Interviewer: Which surface of dephospho-CoA kinase from Porphyromonas is in play for this nanobody?

The target sequence is MVTKNHTRPRVLGISGGMGSGKSVFSRILSSLAIPVFDSDSEAKLLYEESKEVKSFICEHFGKDLYNTPDSSLNRKALAKILFSNQEALSLVERLIHPLLKERFEHWCIRQETNWVALESAILFPSDFYLFCDAVVWIEAPLEERLMRIAKRDNATQEEITRRIEAQKEIYPKEMEVPLFRVNNSFFVPLLPQVRAIIEELERKTC

The starting nanobody is EVQLVESGGGVVQPGGSLRLSCVASRIMGSISLYAWYRQTPGNQRDWLATIRSGDSTVYADSVKGRFTVSRDNAKNTVYLQMNSLRPEDTALYYCRDHVYGYWGQGTLVTVSS

Modelled complex:
């Protein structure tokens, strides 16, 4: 069996605040044949499919959280518990984040491309950025972000503002790898920025 | 519970070499990402090097070409080979597991004439 030190793809992290356009950026990468790991979707799957996570949640927060019509997790009820109790939130995060990181690593080493993307709303507070060889931070004006979220979620401006203000510690930390800031304003084309980043990344891997 | 134990620190003259080891007492997941950091008094820990799955490595500019990270998965051990040591390399050296976030206790390296 041959072990290659450079067979693992390099990792491009994709992050940004609510309504910044992370999923749009990732869909463009997918259309360019760059595999994307959607960490938020994978975390949700852990609550539904992982026996370890389900057992932990039932033991610490009660079996009633899965007493729903389809036996899926009552995510709103769990969110209320975690929002009001920092110790409970830390307990769940200490379980979820390592499991998610392991899922990413197993997924990543199976990819045959030079680069993969890691999309995460909590890239920095979860320390997932430490897995990245470069990071994209997607920015958009607050007013545009509010409009996007309102259209998506059918929520009031006050509710959306409160959720955005509750996003703490999501912003980029000092790191040893390149950070690309992407402007996803209505008036600035996104695709040229994606192409420029990809060209820069491909130059470094050649 | 995972413990990381560094060893191999000591006193060496400028231009000398040292090899640090970091032994993981137990692995609770798949192949982990390990990194080396160092810290001088009054400063934050500085990242030096990372070894990833597939033994891919990345280095900080300050140590590239002088330090080499490697590992032996059979022994659950990560190594940091430090060559051409300088007085400014004097620090407490830590290893870190990037999956679970555990730190070792550190091993002291002193480079002095």

Designer: A patch where helices meet a short strand and several loops, mixing hydrophobic and charged side chains. Every structure and binding effect here is computed, not measured, and may be mistaken. Numbering runs sequentially along each chain, without an antibody scheme. Each step alters the reference, meaning the best nanobody so far.

Interviewer: Tighter or looser binding after S to L at position 30, L to Y at 33 and G to L at 54?

Designer: Looser, by prediction. These substitutions add bulk to the binding loops CDR1 and CDR2. Neither the start nor this variant has a reliable pose, so contacts cannot say why.

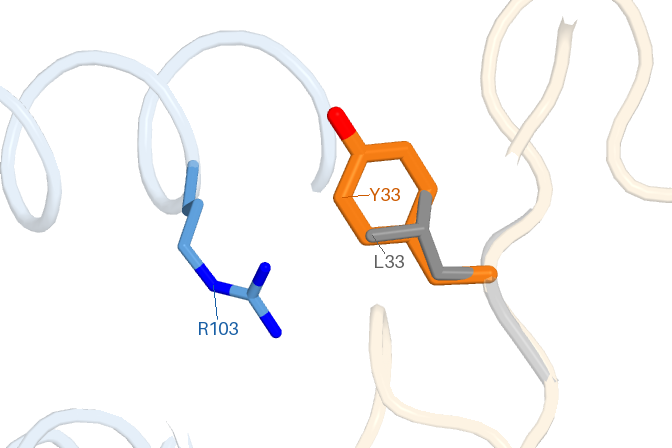
L to Y at position 33 near target R103, with the old binder overlaid on the new pose, the old side chain gray, the new orange and target residues blue. Here and below, any dashes link polar atoms that lie close in one sampled model; the description keeps to bonds found in a majority of the models.

Interviewer: Briefly: L to F at position 33, G to S at 54, S to T at 56, and binding?

Designer: They impair predicted binding. All three side chains grow, and the nanobody's placement stays uncertain.

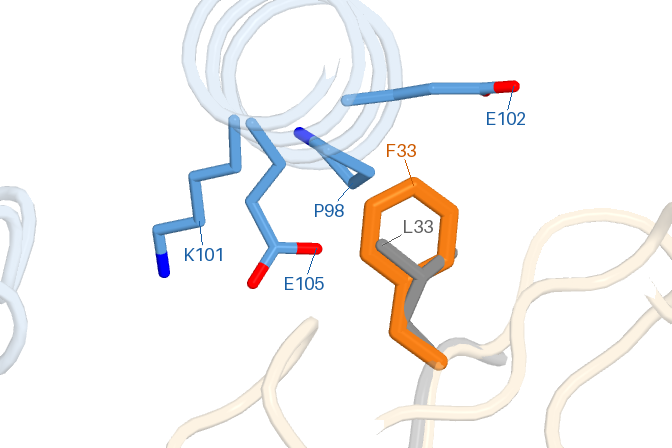
L to F at position 33, overlaid near target P98, K101, E102 and E105.

Interviewer: I'm curious whether R to F at position 52 and H to Y at 98 hold the target more firmly than the reference does.

Designer: No, less firmly, as modelled. CDR2 loses a positive charge and CDR3 gains a larger ring, with no dependable pose to interpret.

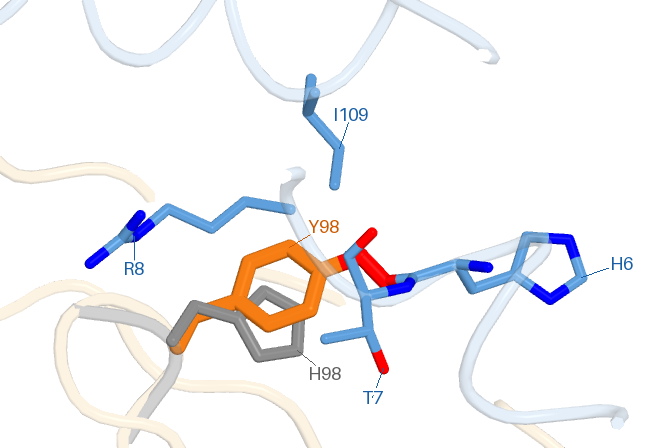
H to Y at position 98, overlaid near target H6, T7, R8 and I109.

Interviewer: Tighter or looser after L to I at position 33 and R to H at 52?

Designer: Looser, in the prediction. One moves a side-chain branch and the other shortens a basic residue, but the contacts remain unresolved.

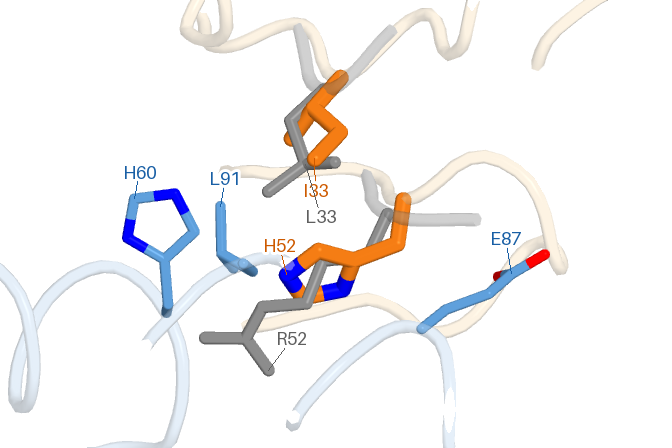
L to I at position 33 and R to H at 52, overlaid near target H60, E87 and L91.

Interviewer: What do R to Y at position 52 and H to W at 98 do to binding?

Designer: They are expected to impair it. These large aromatics bring no settled fit.

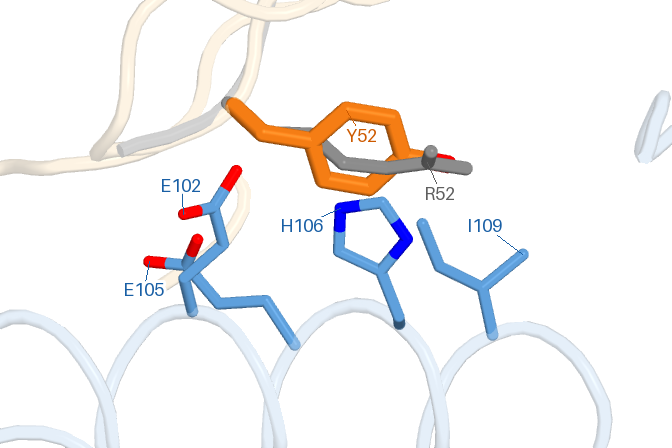
R to Y at position 52, overlaid near target E102, E105, H106 and I109.

Interviewer: Is the hold firmer with M to H at position 28, G to H at 29 and Y to H at 100?

Designer: No, it is computed to be weaker. Where these CDR1 and CDR3 histidines would sit on the target is unclear.

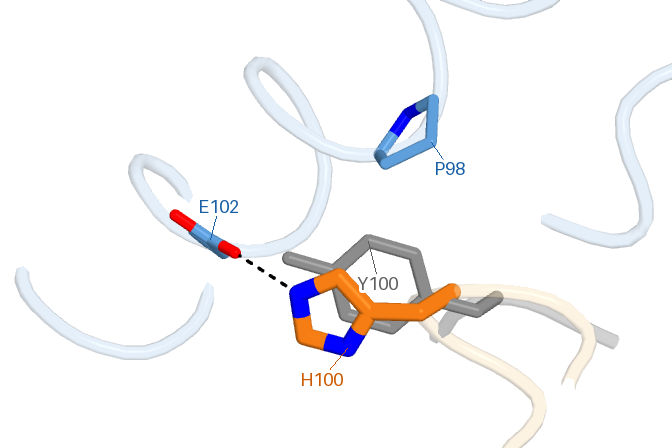
Y to H at position 100, with target P98 and E102.

Interviewer: Tighter or looser after G to L at position 54 and Y to N at 100?

Designer: Predicted looser. The nanobody gives up a flexible glycine and an aromatic ring, again without trustworthy contacts.

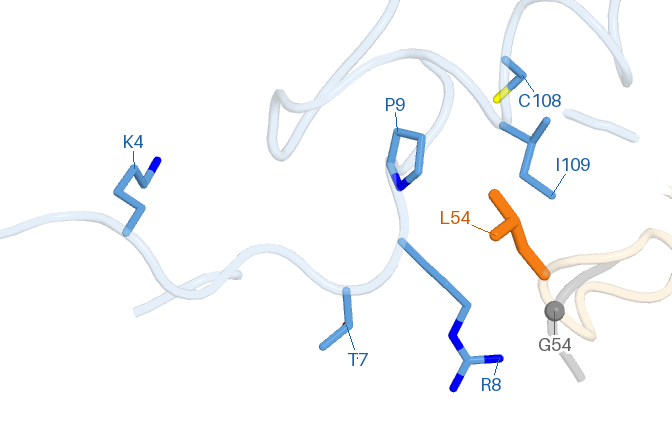
G to L at position 54, with target R8, P9, C108 and I109.

Interviewer: Briefly: L to F at position 33, S to L at 56, Y to G at 100, and binding?

Designer: They impair modelled binding, and no convincing pose explains it. The starting nanobody remains the reference.

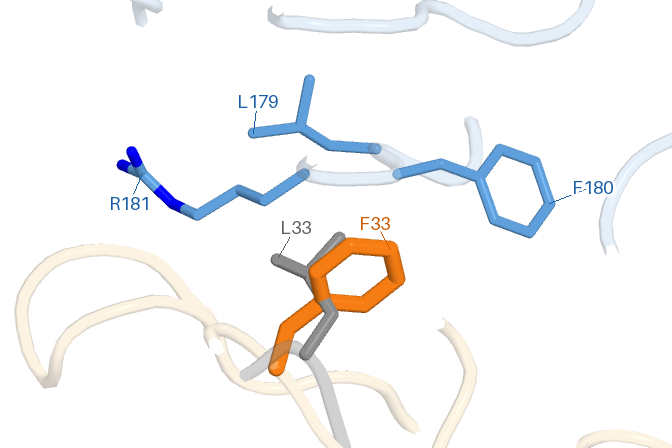
L to F at position 33, overlaid near target L179, F180 and R181.

Interviewer: I'd appreciate your insight on whether I to V at position 31 leaves the target more firmly bound.

Designer: Yes, more firmly, by prediction. A credible pose appears, with V31 in CDR1 resting against target E105 and H106. Valine is one carbon smaller and may fit this helix more easily, though there are no reliable earlier contacts to compare. This becomes the reference.

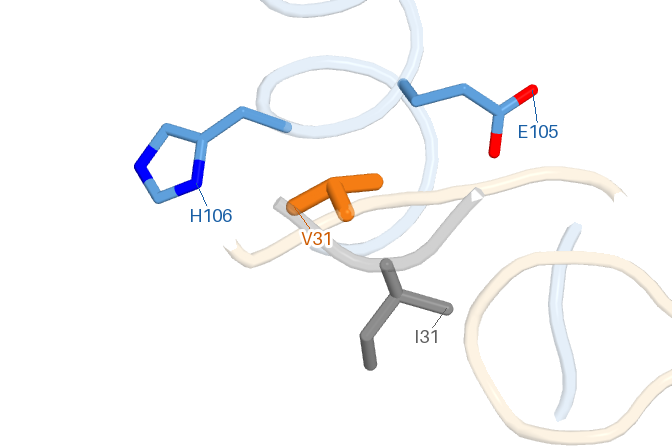
I to V at position 31, with target E105 and H106.

Interviewer: Tighter or looser after V to S at position 58, H to Y at 98 and V to T at 99?

Designer: Looser, as computed. Binder S58 grazes target D133, where valine had no steady partner. Binder Y98 keeps histidine's contact with target L130 and adds F131. Binder T99 lies against target P98, as valine did, and adds a backbone hydrogen bond to K101. These gains don't explain the loss, and the reference stands.

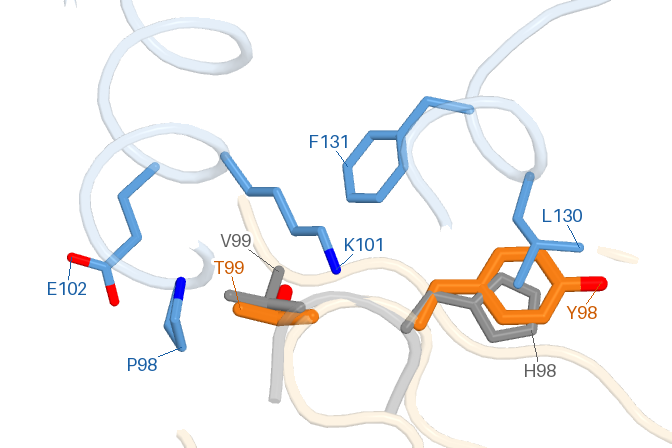
V to T at position 99 and H to Y at 98, with target P98, K101, L130 and F131.

Interviewer: How do G to V at position 54 and Y to M at 100 affect binding?

Designer: They greatly impair predicted binding, and the pose becomes uncertain. Binder G54 had no lasting contact, while Y100 leaned on target P98 and hydrogen-bonded to E102. Methionine lacks both ring and hydroxyl, a plausible cause, though restricting the backbone at 54 could also hurt.

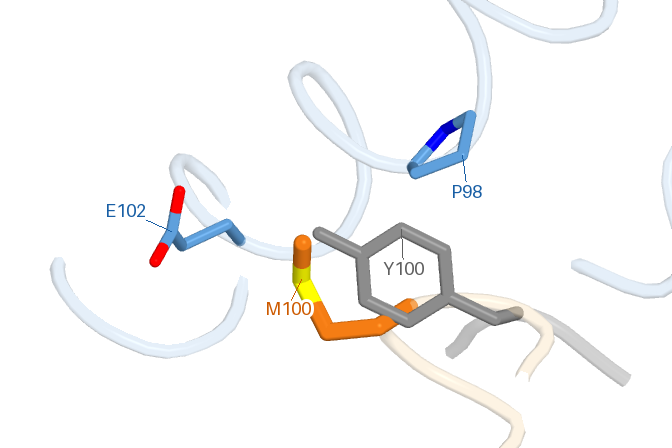
Y to M at position 100, with target P98 and E102.

Interviewer: Is the target held more firmly with L to V at position 33, V to S at 58 and V to T at 99?

Designer: Yes, far more firmly in the prediction, and all three carry forward. Binder V33 keeps leucine's contact with target F131 but leaves E105. Binder T99 trades valine's contact with target P98 for packing against K101 and a hydrogen bond to E105. Position 58, previously unengaged, brushes target E176 and V177.

The pose shifts too. Binder R26 gains a salt bridge to target E105, while binder S30 hydrogen-bonds to target R8 and binder V31 packs against it. Binder R52 leaves that same arginine, ending a close approach of like charges, and binder S53 loses its hydrogen bond to target E105. Since S58 and T99 also appeared in a losing step, the smaller V33 may permit this rearrangement, but it isn't tested alone.

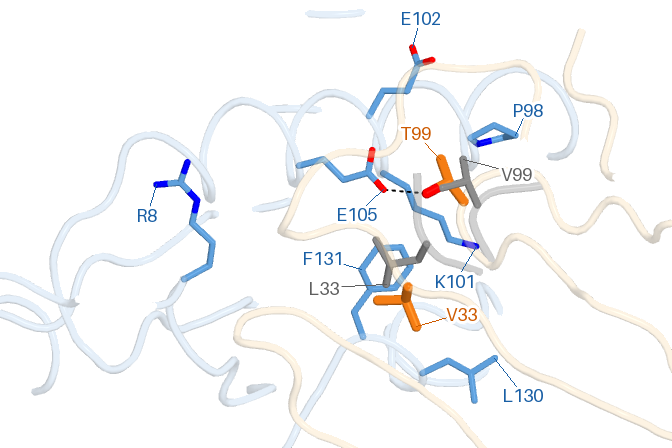
V to T at position 99 and L to V at 33, with target R8, K101, E105 and F131.

Interviewer: Tighter or looser after S to D at position 58?

Designer: Much looser, as modelled, with no reliable placement. Serine sat lightly against target E176 and V177, so aspartate's negative charge probably repels the glutamate. Even a marginal contact can constrain which residue fits.

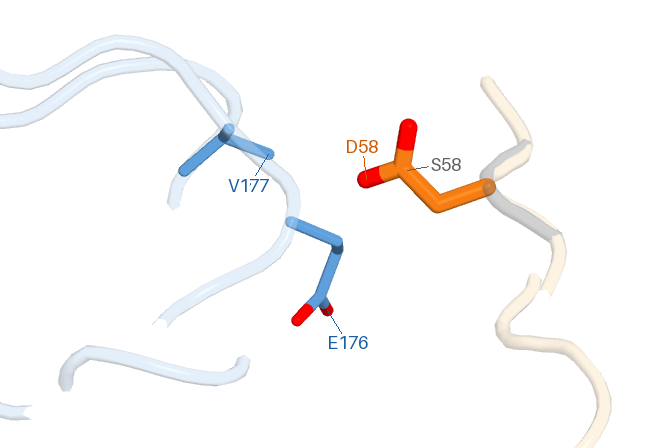
S to D at position 58, laid onto the earlier pose near target E176 and V177.

Interviewer: Briefly: S to R at position 32, T to L at 99, and binding?

Designer: They sharply impair predicted binding and unsettle the pose. Both original hydroxyl-bearing residues hydrogen-bonded to target E105. Leucine's side chain cannot, and arginine may be too long despite its complementary charge. Either could be responsible.

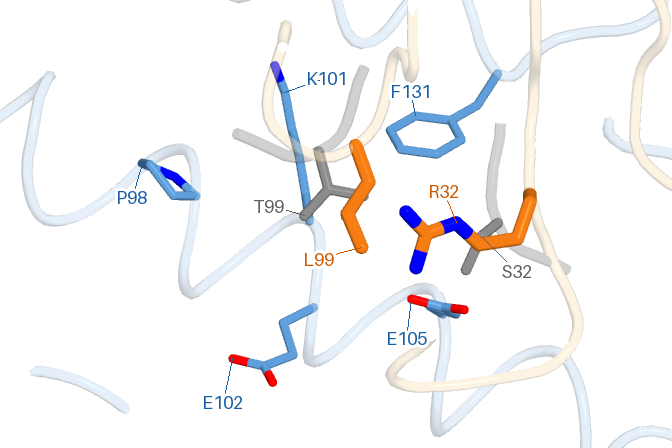
T to L at position 99 and S to R at 32, with target K101, E105 and F131.

Interviewer: I'm curious whether G to T at position 29 and H to Y at 98 give a firmer hold than the reference.

Designer: Yes, firmer by prediction, making this the new reference. Binder T29 meets target I109, where glycine had no steady contact. Binder Y98 spans target L130 and F131, whereas histidine reached only L130. The added hydrophobic packing seems to outweigh losing the contacts of binder S30 and V31 with target R8, though neither substitution earns the credit alone.

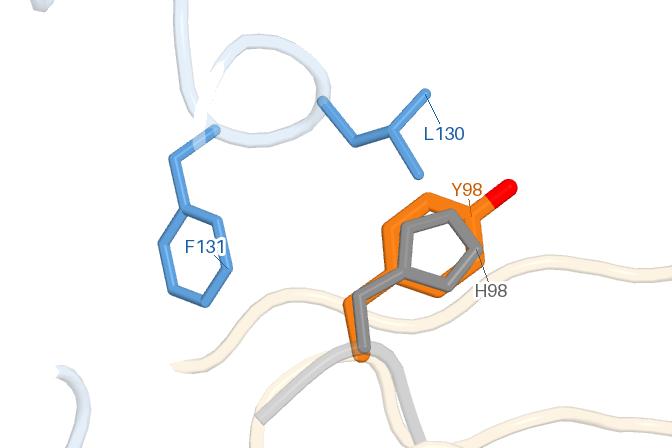
H to Y at position 98, with target L130 and F131.

Interviewer: Tighter or looser after R to Y at position 52 and D to G at 55?

Designer: Far looser, as computed, and the pose is no longer dependable. Binder R52 lay against target F131 and formed a salt bridge with D133, while binder D55 only skimmed target N5. Losing the salt bridge is the likelier cause, though glycine may also loosen CDR2.

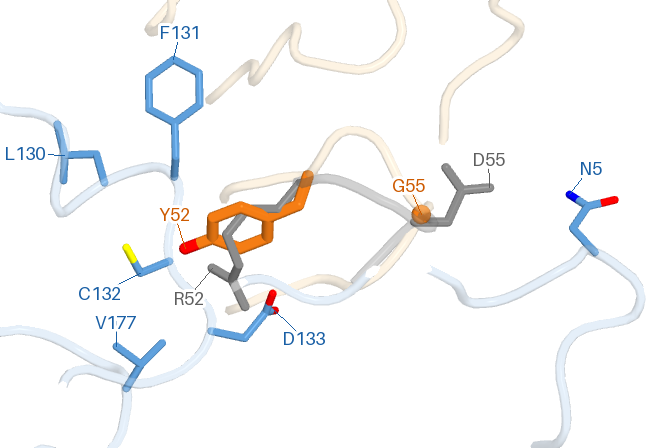
R to Y at position 52 and D to G at 55, laid onto the earlier pose near target N5, F131 and D133.

Interviewer: What do S to H at position 32, T to W at 99 and Y to N at 100 do to binding?

Designer: They are predicted to impair it severely, leaving no clear pose. Rings replace the small residues bonded to target E105, and asparagine probably cannot match tyrosine's reach to target P98 and E102. The effects can't be separated.

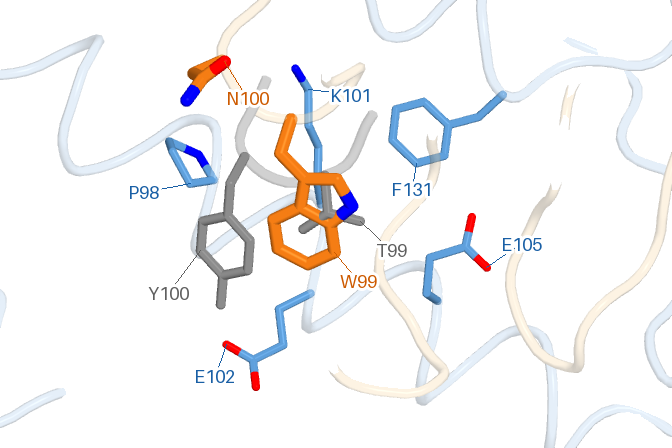
T to W at position 99 and Y to N at 100, with target P98, K101, E102 and E105.

Interviewer: Is the target bound more firmly after V to W at position 33, R to Y at 52 and Y to H at 100?

Designer: No, far less firmly in the prediction, and the placement is doubtful. Tryptophan may crowd target F131 where valine fitted, tyrosine cannot keep the salt bridge to target D133, and histidine may fall short of target E102. None is kept.

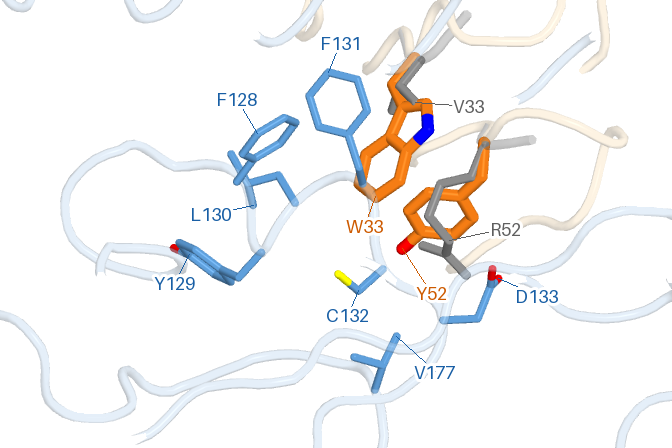
R to Y at position 52 and V to W at 33, laid onto the earlier pose near target L130, F131 and D133.

Interviewer: Which design is best overall?

Designer: The one carrying T29, V31, V33, S58, Y98 and T99. It is predicted to bind far better than the start, with a confidently modelled interface.

Its sequence is EVQLVESGGGVVQPGGSLRLSCVASRIMTSVSVYAWYRQTPGNQRDWLATIRSGDSTSYADSVKGRFTVSRDNAKNTVYLQMNSLRPEDTALYYCRDYTYGYWGQGTLVTVSS

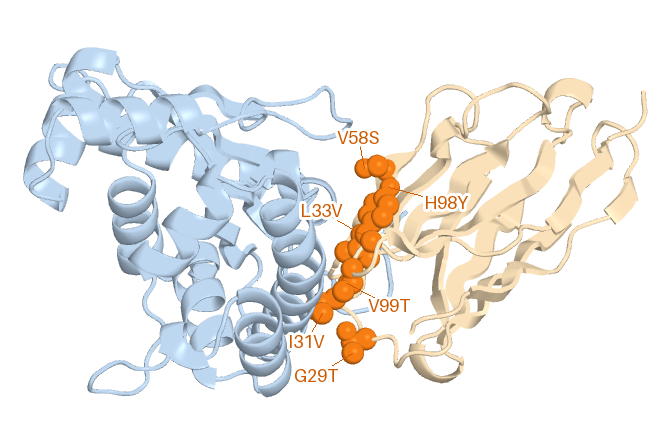
The final complex, with the target pale blue, the binder pale orange and side chains that differ from the start as orange spheres.

Interviewer: What does this target want from a binder?

Designer: Along the target helix, the predictions favor compact side chains and partners for its glutamates. Binder T29 and V31 cover target I109, with the valine also reaching E105 and C108. Target E105 takes hydrogen bonds from binder S32 and T99 and a salt bridge from binder R26. Binder Y100 offers a ring to target P98 and a hydrogen bond to E102.

Nearby, they favor an aromatic at binder 98 across target L130 and F131, a small hydrophobic residue at binder 33, and arginine at binder 52 paired with target D133. Binder S56 also bonds to that aspartate, binder S53 to the backbone of target P9, and framework W47 rests on target E176.

They disfavor aspartate at binder 58. Bulk at 32, 33 or 99 and replacing R52 or Y100 also fare poorly, though that evidence comes only from combined substitutions.